An arginine projecting from a helix is the most distinctive residue of a site otherwise rich in prolines and aliphatic side chains. The site belongs to an HNH endonuclease family protein from Actinomycetes. None of these binders was made or assayed; all structures and binding effects are computed.

Target sequence: MKLPKVALPSGVELPSGVELPSLGDTSPTPAAGPVGGQLEQLALTSAAPASAYTRDAFGQRWADVDRNGCDTRNDVLRRDLTQVQIKPGTQGCKVLSGQLVDPYSGATIPFSSQDSQAVQIDHTVSLADAWASGAWAWDESQRTAFANDPANLLAVDGPANTSKSDATAADWLPDTVAGRCELVEHQVVVKAKWGLSVTERERAAMRRVLASCPAG

Starting minibinder, 91 residues: MKELEKKFRKLMKKLRKKYKAGKKEIKVLEKLYERLDEHRKEGNFEAALYAAYTILEEGSKALKKSPEGYKELAELILEIIKKILEEEKSQ

Co-folded model of the target and the binder:
């Protein structure tokens, strides 16, 4: 874990006998709040997966699991974008354009279907993380439902999503406080909903993030 | 600790007015201070220190163009950290 990098201004000295503490991977009990309470009820990861993760174990990408006639990707884009324009002849489904207020950076990002990689759909709990956290023991229909669960899906900055990859909160976090809170709060809620576990390092990182998040 | 809270509130107004820090950035700092204080009151001193470090990080970003403003913020947060550590030792 990296603590925030702190560059003290010229002329500011630490008081005598005081050093900024190096806070370890373990952390104290998080503050009160519904997400903090959910985090403390998550099981610690205790069993290794019986087999290696594959993306195919989670079924077809962006299936229409809620049977609304639209694939999951476009459902999330319609939910998360503003000023949305829909492609004619697609029964209200395909998003041509819109604007994203990126939950990780807070920046406004234009979306166009002709440059679709600028905005990507992030699994806040990555599929690899879900596998390691308990989904290896599910059947394929459960894994497919998880992969398409809108509670675990956010439209985000494409480069940030690429940087995050399959990392847990122990290994990757957004650069902003609001983004860190957004990510970790989603991850905790999703893991609680699906009965997924966290490692001790992951829980410690989540606790540290939640220490700086609004209580509600 | 009430003296330090009063100093913090005054500094937030000064950062907005004198140092022209953005309203959103100041709101982030104020919310972080609320969390810091809640943790401290609960005896969760490590979480309070994490919140304090986060204030320093966010303050350095918000005051990138105002090094004197960040200096004032850093000096105050270091006083708050010292107070947290003193309270921890007295527990």
């Amino acid at each position: 874990m990296k603590l925030p990098k702190v560059a003290l201004p010229s002329g500011v000295e630490l008081p005598s006998g005081v050093e900024l503490p190096s806070l370890g991977d373990t952390s104290p009990t998080p503050a009160a709040g519904p997400v903090g309470g959910q985090l403390e009820q998550l099981a610690l990861t205790s069993a290794a997966p019986a087999s290696a993760y594959t993306r195919d174990a989670f079924g077809q990408r962006w299936a229409d699991v809620d049977r609304n006639g639209c694939d999951t990707r476009n459902d999330v884009l319609r939910r998360d974008l503003t000023q949305v324009q829909i492609k004619p002849g697609t029964q209200g489904c395909k998003v041509l354009s819109g604007q994203l207020v990126d939950p990780y950076s807070g920046a406004t990002i234009p979306f166009s279907s002709q440059d679709s990689q600028a905005v990507q759909i992030d699994h806040t709990v990555s599929l690899a993380d879900a596998w390691a956290s308990g989904a290896w023991a599910w059947d394929e229909s459960q894994r497919t439902a998880f992969a398409n669960d809108p509670a675990n899906l956010l439209a985000v900055d494409g480069p940030a999503n690429t940087s995050k990859s399959d990392a847990t909160a122990a290994d990757w976090l957004p650069d902003t406080v609001a983004g860190r809170c957004e990510l970790v709060e989603h991850q905790v809620v999703v893991k609680a909903k699906w009965g997924l576990s966290v490692t001790e390092r992951e829980r410690a990182a989540m606790r540290r993030v939640l220490a700086s998040c609004p209580a509600g | 600790m009430k003296e330090l809270e009063k100093k913090f509130r005054k500094l937030m107004k000064k950062l907005r007015k004198k140092y022209k820090a953005g309203k959103k950035e100041i709101k982030v700092l104020e919310k972080l201070y609320e969390r810091l204080d809640e943790h401290r009151k609960e005896g969760n001193f490590e979480a309070a220190l994490y919140a304090a470090y986060t204030i320093l990080e966010e303050g350095s970003k918000a005051l990138k163009k105002s090094p004197e403003g960040y200096k004032e913020l850093a000096e105050l947060i270091l006083e708050i950290i010292k107070k947290i550590l003193e309270e921890e030792k007295s527990q």

Binder helix 2 lies against target residues 211–215, helix 4 follows the target's N-terminal loop, and helix 3 reaches both regions and that arginine, Arg180. Each candidate carries replacements in the best binder so far, called the template.

## Candidate 1

With alanine 51 to methionine and tyrosine 53 to phenylalanine, both in helix 3, the design is a far poorer predicted binder. Ala51 grazes target Ala211 and Ser212 in the template, while Tyr53 rests against target Leu3, Pro4 and Leu20. The candidate cannot be placed reliably, so added bulk and a missing hydroxyl both remain possible causes.

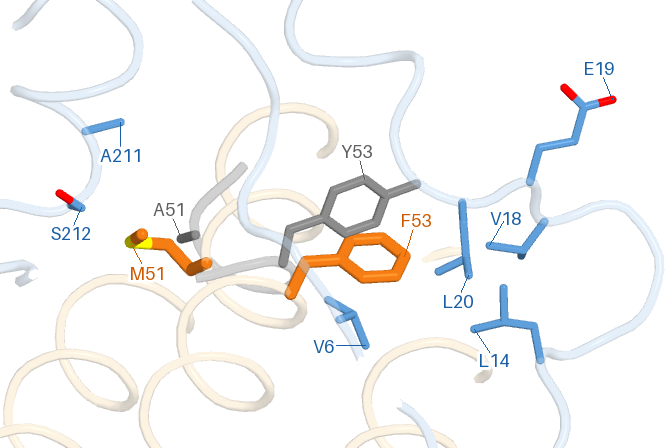
Alanine 51 to methionine and tyrosine 53 to phenylalanine, with old side chains gray, new ones orange and target residues, including Leu20 and Ala211, blue. These views use one predicted model apiece and draw its polar contacts as dashes; some don't hold up in repeat predictions, and the text doesn't count them.

## Candidate 2

Arginine 35 to glycine, leucine 56 to alanine and tyrosine 70 to tryptophan come out far behind in the prediction. The template's Arg35, in helix 2, hydrogen-bonds to the backbone of target Cys213; Leu56 and Tyr70 meet target Val6 and Pro9, respectively. No dependable complex emerges, plausibly because two contacting side chains are cut back and a third is enlarged.

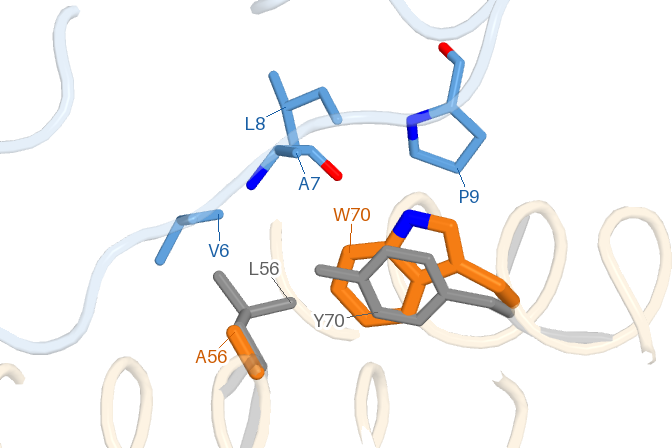
Tyrosine 70 to tryptophan and leucine 56 to alanine, overlaid on the template's pose near target Val6 and Pro9.

## Candidate 3

Arginine 35 to phenylalanine, tyrosine 50 to phenylalanine and leucine 56 to valine are computed to be strongly unfavorable. Phenylalanine cannot supply Arg35's side-chain hydrogen bond and lacks the hydroxyl of Tyr50, which lies against target Leu23 and Arg208. Valine offers less reach toward target Val6. The new arrangement is too uncertain to separate these effects.

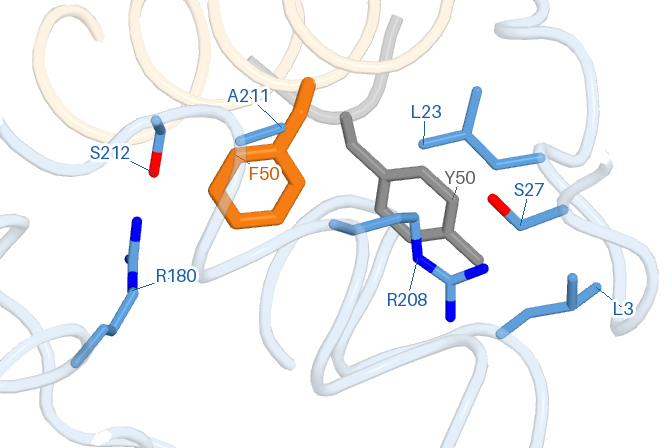
Tyrosine 50 to phenylalanine near target Leu23 and Arg208.

## Candidate 4

The pairing of asparagine 44 to histidine with threonine 54 to phenylalanine is far inferior by the score. In the template, loop residue Asn44 hydrogen-bonds to the backbone of target Thr29, and Thr54 to target Ser212. A large nonpolar ring probably suits that serine poorly, although no trustworthy model confirms this.

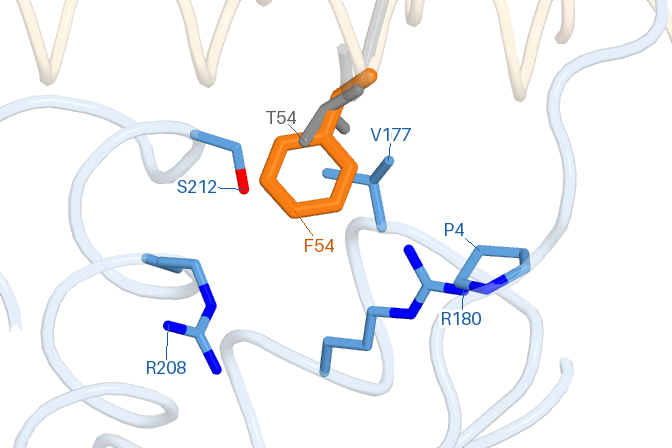
Threonine 54 to phenylalanine near target Arg180 and Ser212.

## Candidate 5

Isoleucine 26 to valine and lysine 71 to glutamate leave predicted binding about unchanged. Position 26, in helix 2, makes no consistent target contact either way. In helix 4, Glu71 keeps the lysine's contact with target Val12 but not Pro9. Elsewhere, binder Ile81 gains target Leu20 while Leu56 loses target Val6. The starting design remains the template.

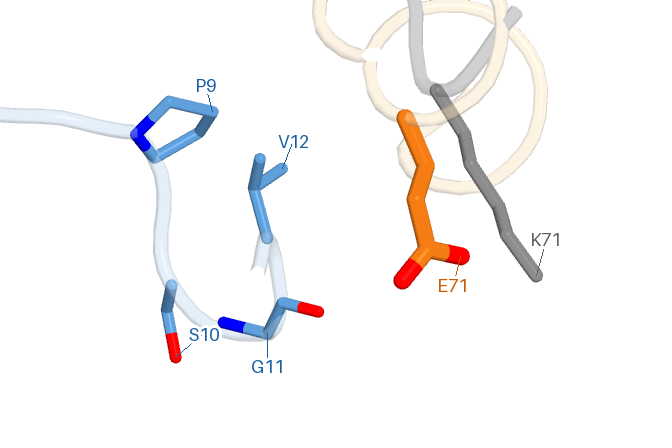
Lysine 71 to glutamate beside target Pro9 and Val12.

## Candidate 6

Arginine 35 to valine, tyrosine 53 to histidine and serine 60 to glutamine come out ahead in the prediction. Val35 gives up the backbone hydrogen bond and sits against target Ser212, Cys213 and Pro214. His53 keeps target Leu20 and exchanges target Leu3 and Pro4 for Val6. The longer Gln60 just reaches target Val6 and Ala7, where serine had no steady partner.

Binder Glu57 also loses its salt bridge to target Arg180, so the contacts do not readily explain the gain. All three replacements enter the template.

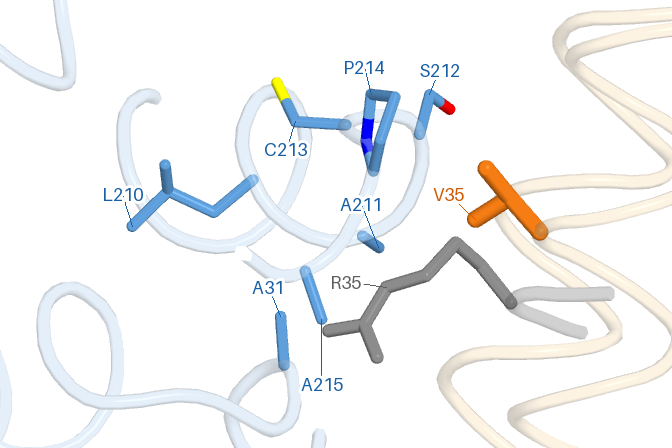
Arginine 35 to valine beside target Ser212, Cys213 and Pro214.

## Candidate 7

Glutamate 58 to proline, alanine 74 to methionine and leucine 78 to alanine give a much poorer predicted binder. The template's Glu58 forms a salt bridge with target Arg180, while Ala74 and Leu78 meet target Pro9 and Leu14. The candidate has no well-defined placement. Proline removes the charge and may distort helix 3, and the size changes may spoil the fit of helix 4.

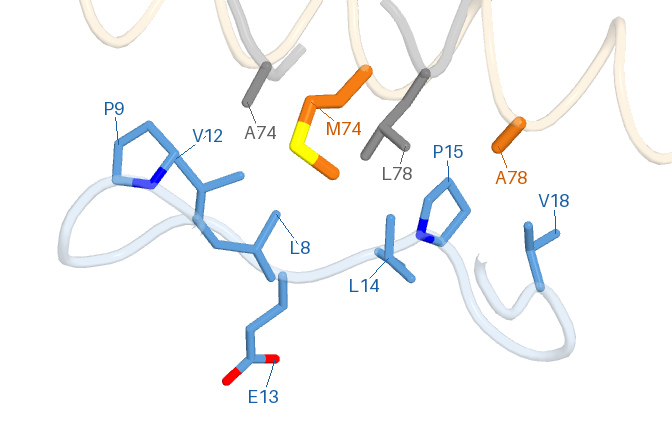
Alanine 74 to methionine and leucine 78 to alanine near target Pro9 and Leu14.

## Candidate 8

Asparagine 44 to serine with lysine 71 to tryptophan is computed to be highly unfavorable. In this template Asn44 only brushes target residues 29–32, and Lys71 lies along target Pro9 and Val12. A rigid indole may fit there less easily than flexible lysine or glutamate, but the new contacts are unresolved.

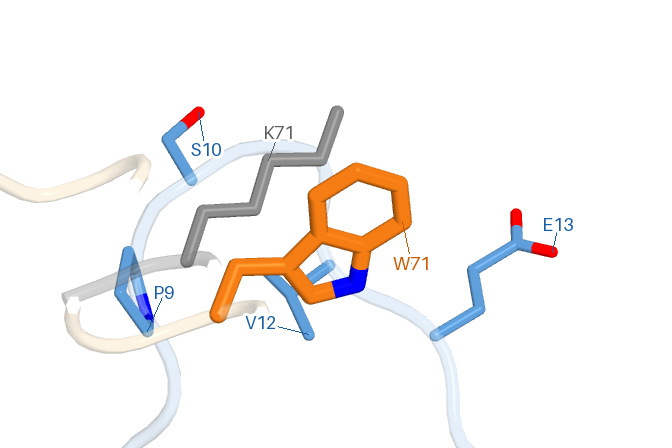
Lysine 71 to tryptophan near target Pro9 and Val12.

## Candidate 9

Valine 28 to phenylalanine, valine 35 to isoleucine and glutamate 57 to tyrosine are far inferior by the score. The original residues touch target Val177, residues 212–214 and Val6, respectively. Every replacement adds bulk, which suggests crowding, though no reliable complex is available to locate it.

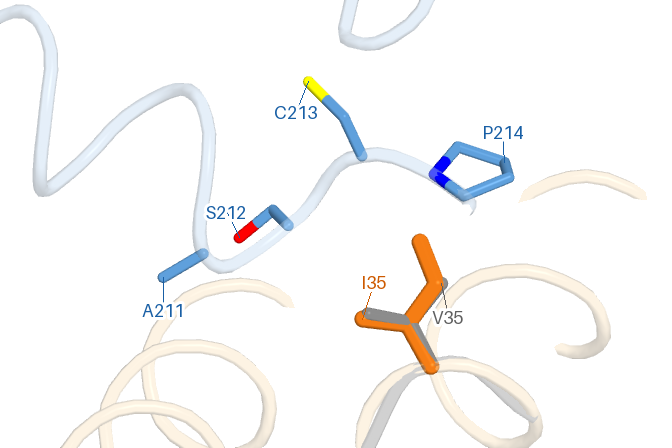
Valine 35 to isoleucine, overlaid on the template's pose near target Ser212 and Pro214.

## Candidate 10

Valine 35 to arginine and alanine 51 to valine yield a better predicted binder. Arg35 recovers its hydrogen bond to the backbone of target Cys213, trading contacts with target Ser212 and Pro214 for Ala215. Val51 settles against target Ala211, which alanine scarcely reached. A restored donor and a better-filled gap may both contribute, and both replacements are carried forward.

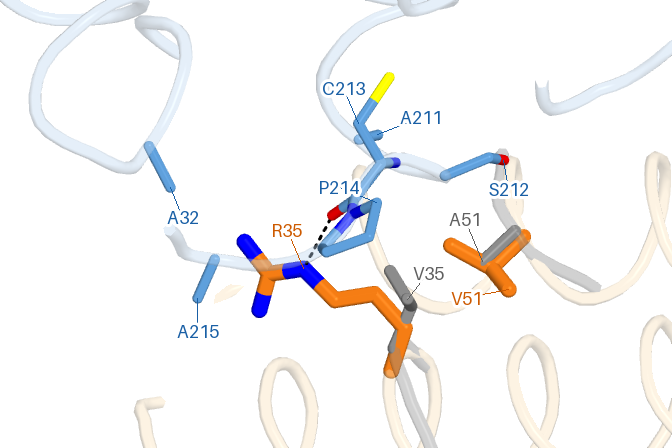
Valine 35 to arginine and alanine 51 to valine beside target Ala211, Cys213 and Ala215.

## Candidate 11

Arginine 35 to methionine, threonine 54 to serine and glutamate 58 to methionine fall far behind in the prediction. Met35 touches target residues 212–214 without the hydrogen bond. Ser54 still bonds to target Ser212 but loses threonine's packing. Met58 retains target Val177 but cannot pair with target Arg180; binder Glu57 takes over that salt bridge, apparently without offsetting the losses.

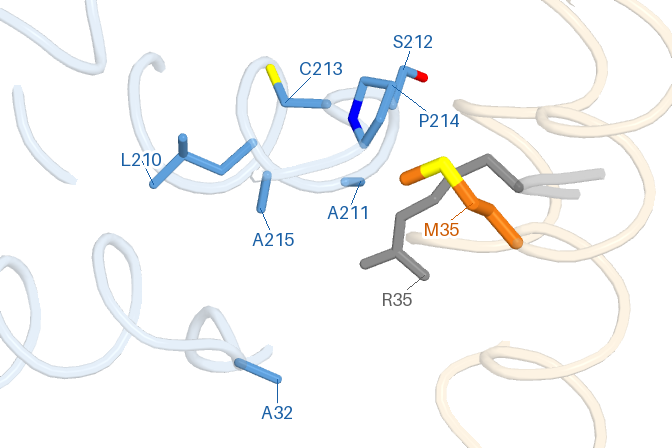
Arginine 35 to methionine beside target Cys213 and Pro214.

## Candidate 12

Glutamate 57 to glutamine, lysine 61 to glutamate and leucine 78 to isoleucine are computed to be unfavorable. Gln57 exchanges contact with target Val6 for a hydrogen bond to the backbone of target Pro4, and Ile78 keeps target Leu14. Glu61 loses lysine's bond to the backbone of target Asp175, and binder Glu58 loses its salt bridge. These losses may outweigh the gains, which include new bonds from binder Glu58 and Gln60 to the target backbone.

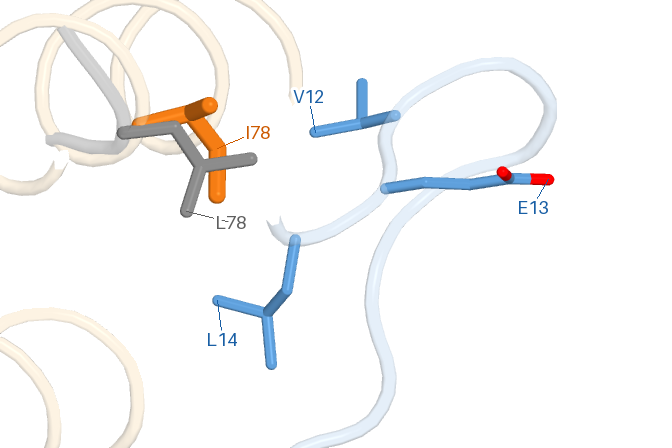
Leucine 78 to isoleucine beside target Val12 and Leu14.

## Candidate 13

Glutamate 46 to histidine, histidine 53 to tryptophan and leucine 78 to isoleucine finish roughly level with the template, which is retained. His46 touches target Thr29 but loses glutamate's hydrogen bond to it and the contact with target Pro28. The larger Trp53 adds target Leu20 and Pro21, Ile78 adds target Val12, and binder Glu57 pairs with target Arg180. A broader interface here brings no predicted advantage.

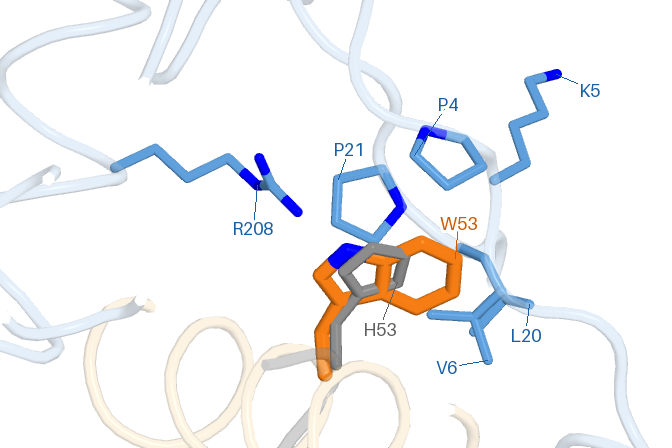
Histidine 53 to tryptophan among target Val6, Leu20 and Pro21.

## Candidate 14

With histidine 39 to valine, threonine 54 to phenylalanine and leucine 78 to tyrosine, the design is greatly inferior by the score. The new side chains cannot reproduce the hydrogen bonds from His39 to the backbone of target Ala211 or from Thr54 to target Ser212. Tyrosine may also crowd target Leu14, but the candidate's position on the target is uncertain.

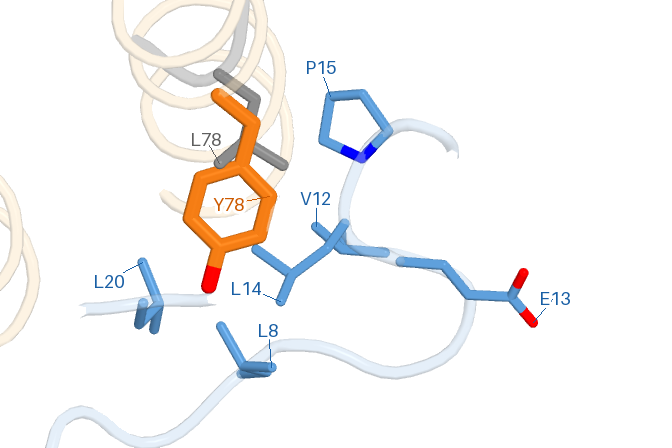
Leucine 78 to tyrosine near target Val12 and Leu14.

## Candidate 15

Arginine 35 to glutamate and tyrosine 70 to phenylalanine make a far poorer predicted binder. In the template, these residues hydrogen-bond to the target backbone at Cys213 and Ala7. Neither new side chain can donate to a carbonyl, which may explain why no convincing complex is found.

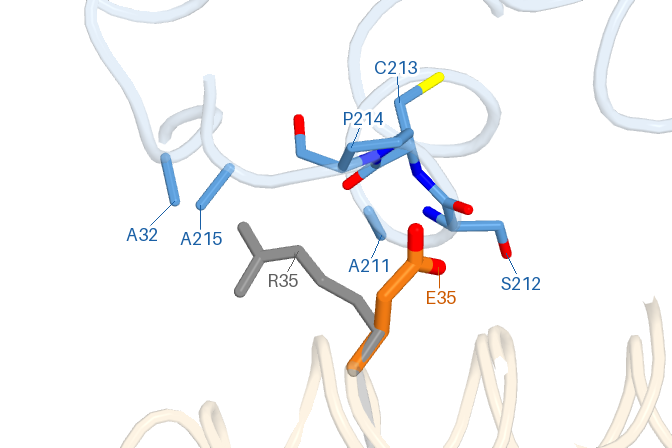
Arginine 35 to glutamate, overlaid on the template's pose near target Cys213 and Ala215.

## Candidate 16

Arginine 35 to leucine, tyrosine 50 to glutamine and glutamate 75 to methionine come out far behind in the prediction. Leu35 contacts target residues 212–214 but forfeits the hydrogen bond. Gln50 keeps target Arg208 and adds Ala211, yet offers the arginine no aromatic face. Position 75 only skims target Val12 either way, making the first two replacements the likelier causes.

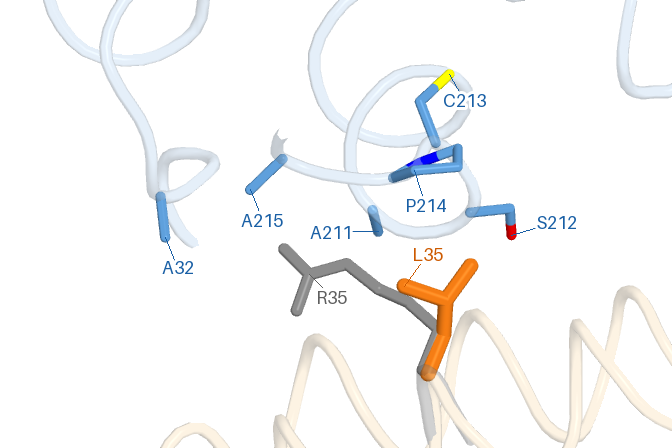
Arginine 35 to leucine beside target Ser212, Cys213 and Pro214.

## What the predictions favor

Candidate 10 is the best overall and a far better predicted binder than the start. Its net replacements are alanine 51 to valine, tyrosine 53 to histidine and serine 60 to glutamine.

Final sequence: MKELEKKFRKLMKKLRKKYKAGKKEIKVLEKLYERLDEHRKEGNFEAALYVAHTILEEGQKALKKSPEGYKELAELILEIIKKILEEEKSQ

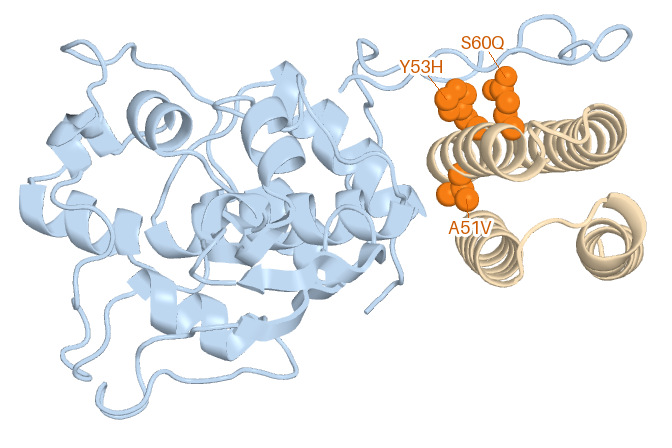
The final complex, with the target pale blue, the binder pale orange and side chains that differ from the start as orange spheres.

Because no replacement appears alone, preferences at individual positions are inferences. The predictions favor hydrogen-bond donors facing the target backbone: binder Arg35, His39, Lys61 and Tyr70. Valine at 35 also occurs in an improved design, so that bond appears dispensable in some settings. Against the target's helices, they favor compact Val51 at target Ala211, hydroxyl-bearing Thr54 at target Ser212 and acidic Glu58 at target Arg180, with aromatic Tyr50 beside target Arg208.

Along the N-terminal loop, the favored design sets nonpolar Leu56, Ala74 and Leu78 against target Val6, Pro9 and Leu14, while position 53 accommodates histidine or tryptophan. The combinations to avoid, by these predictions, put bulky residues at 51, 54 or 74, introduce proline into helix 3, or remove several polar contacts at once.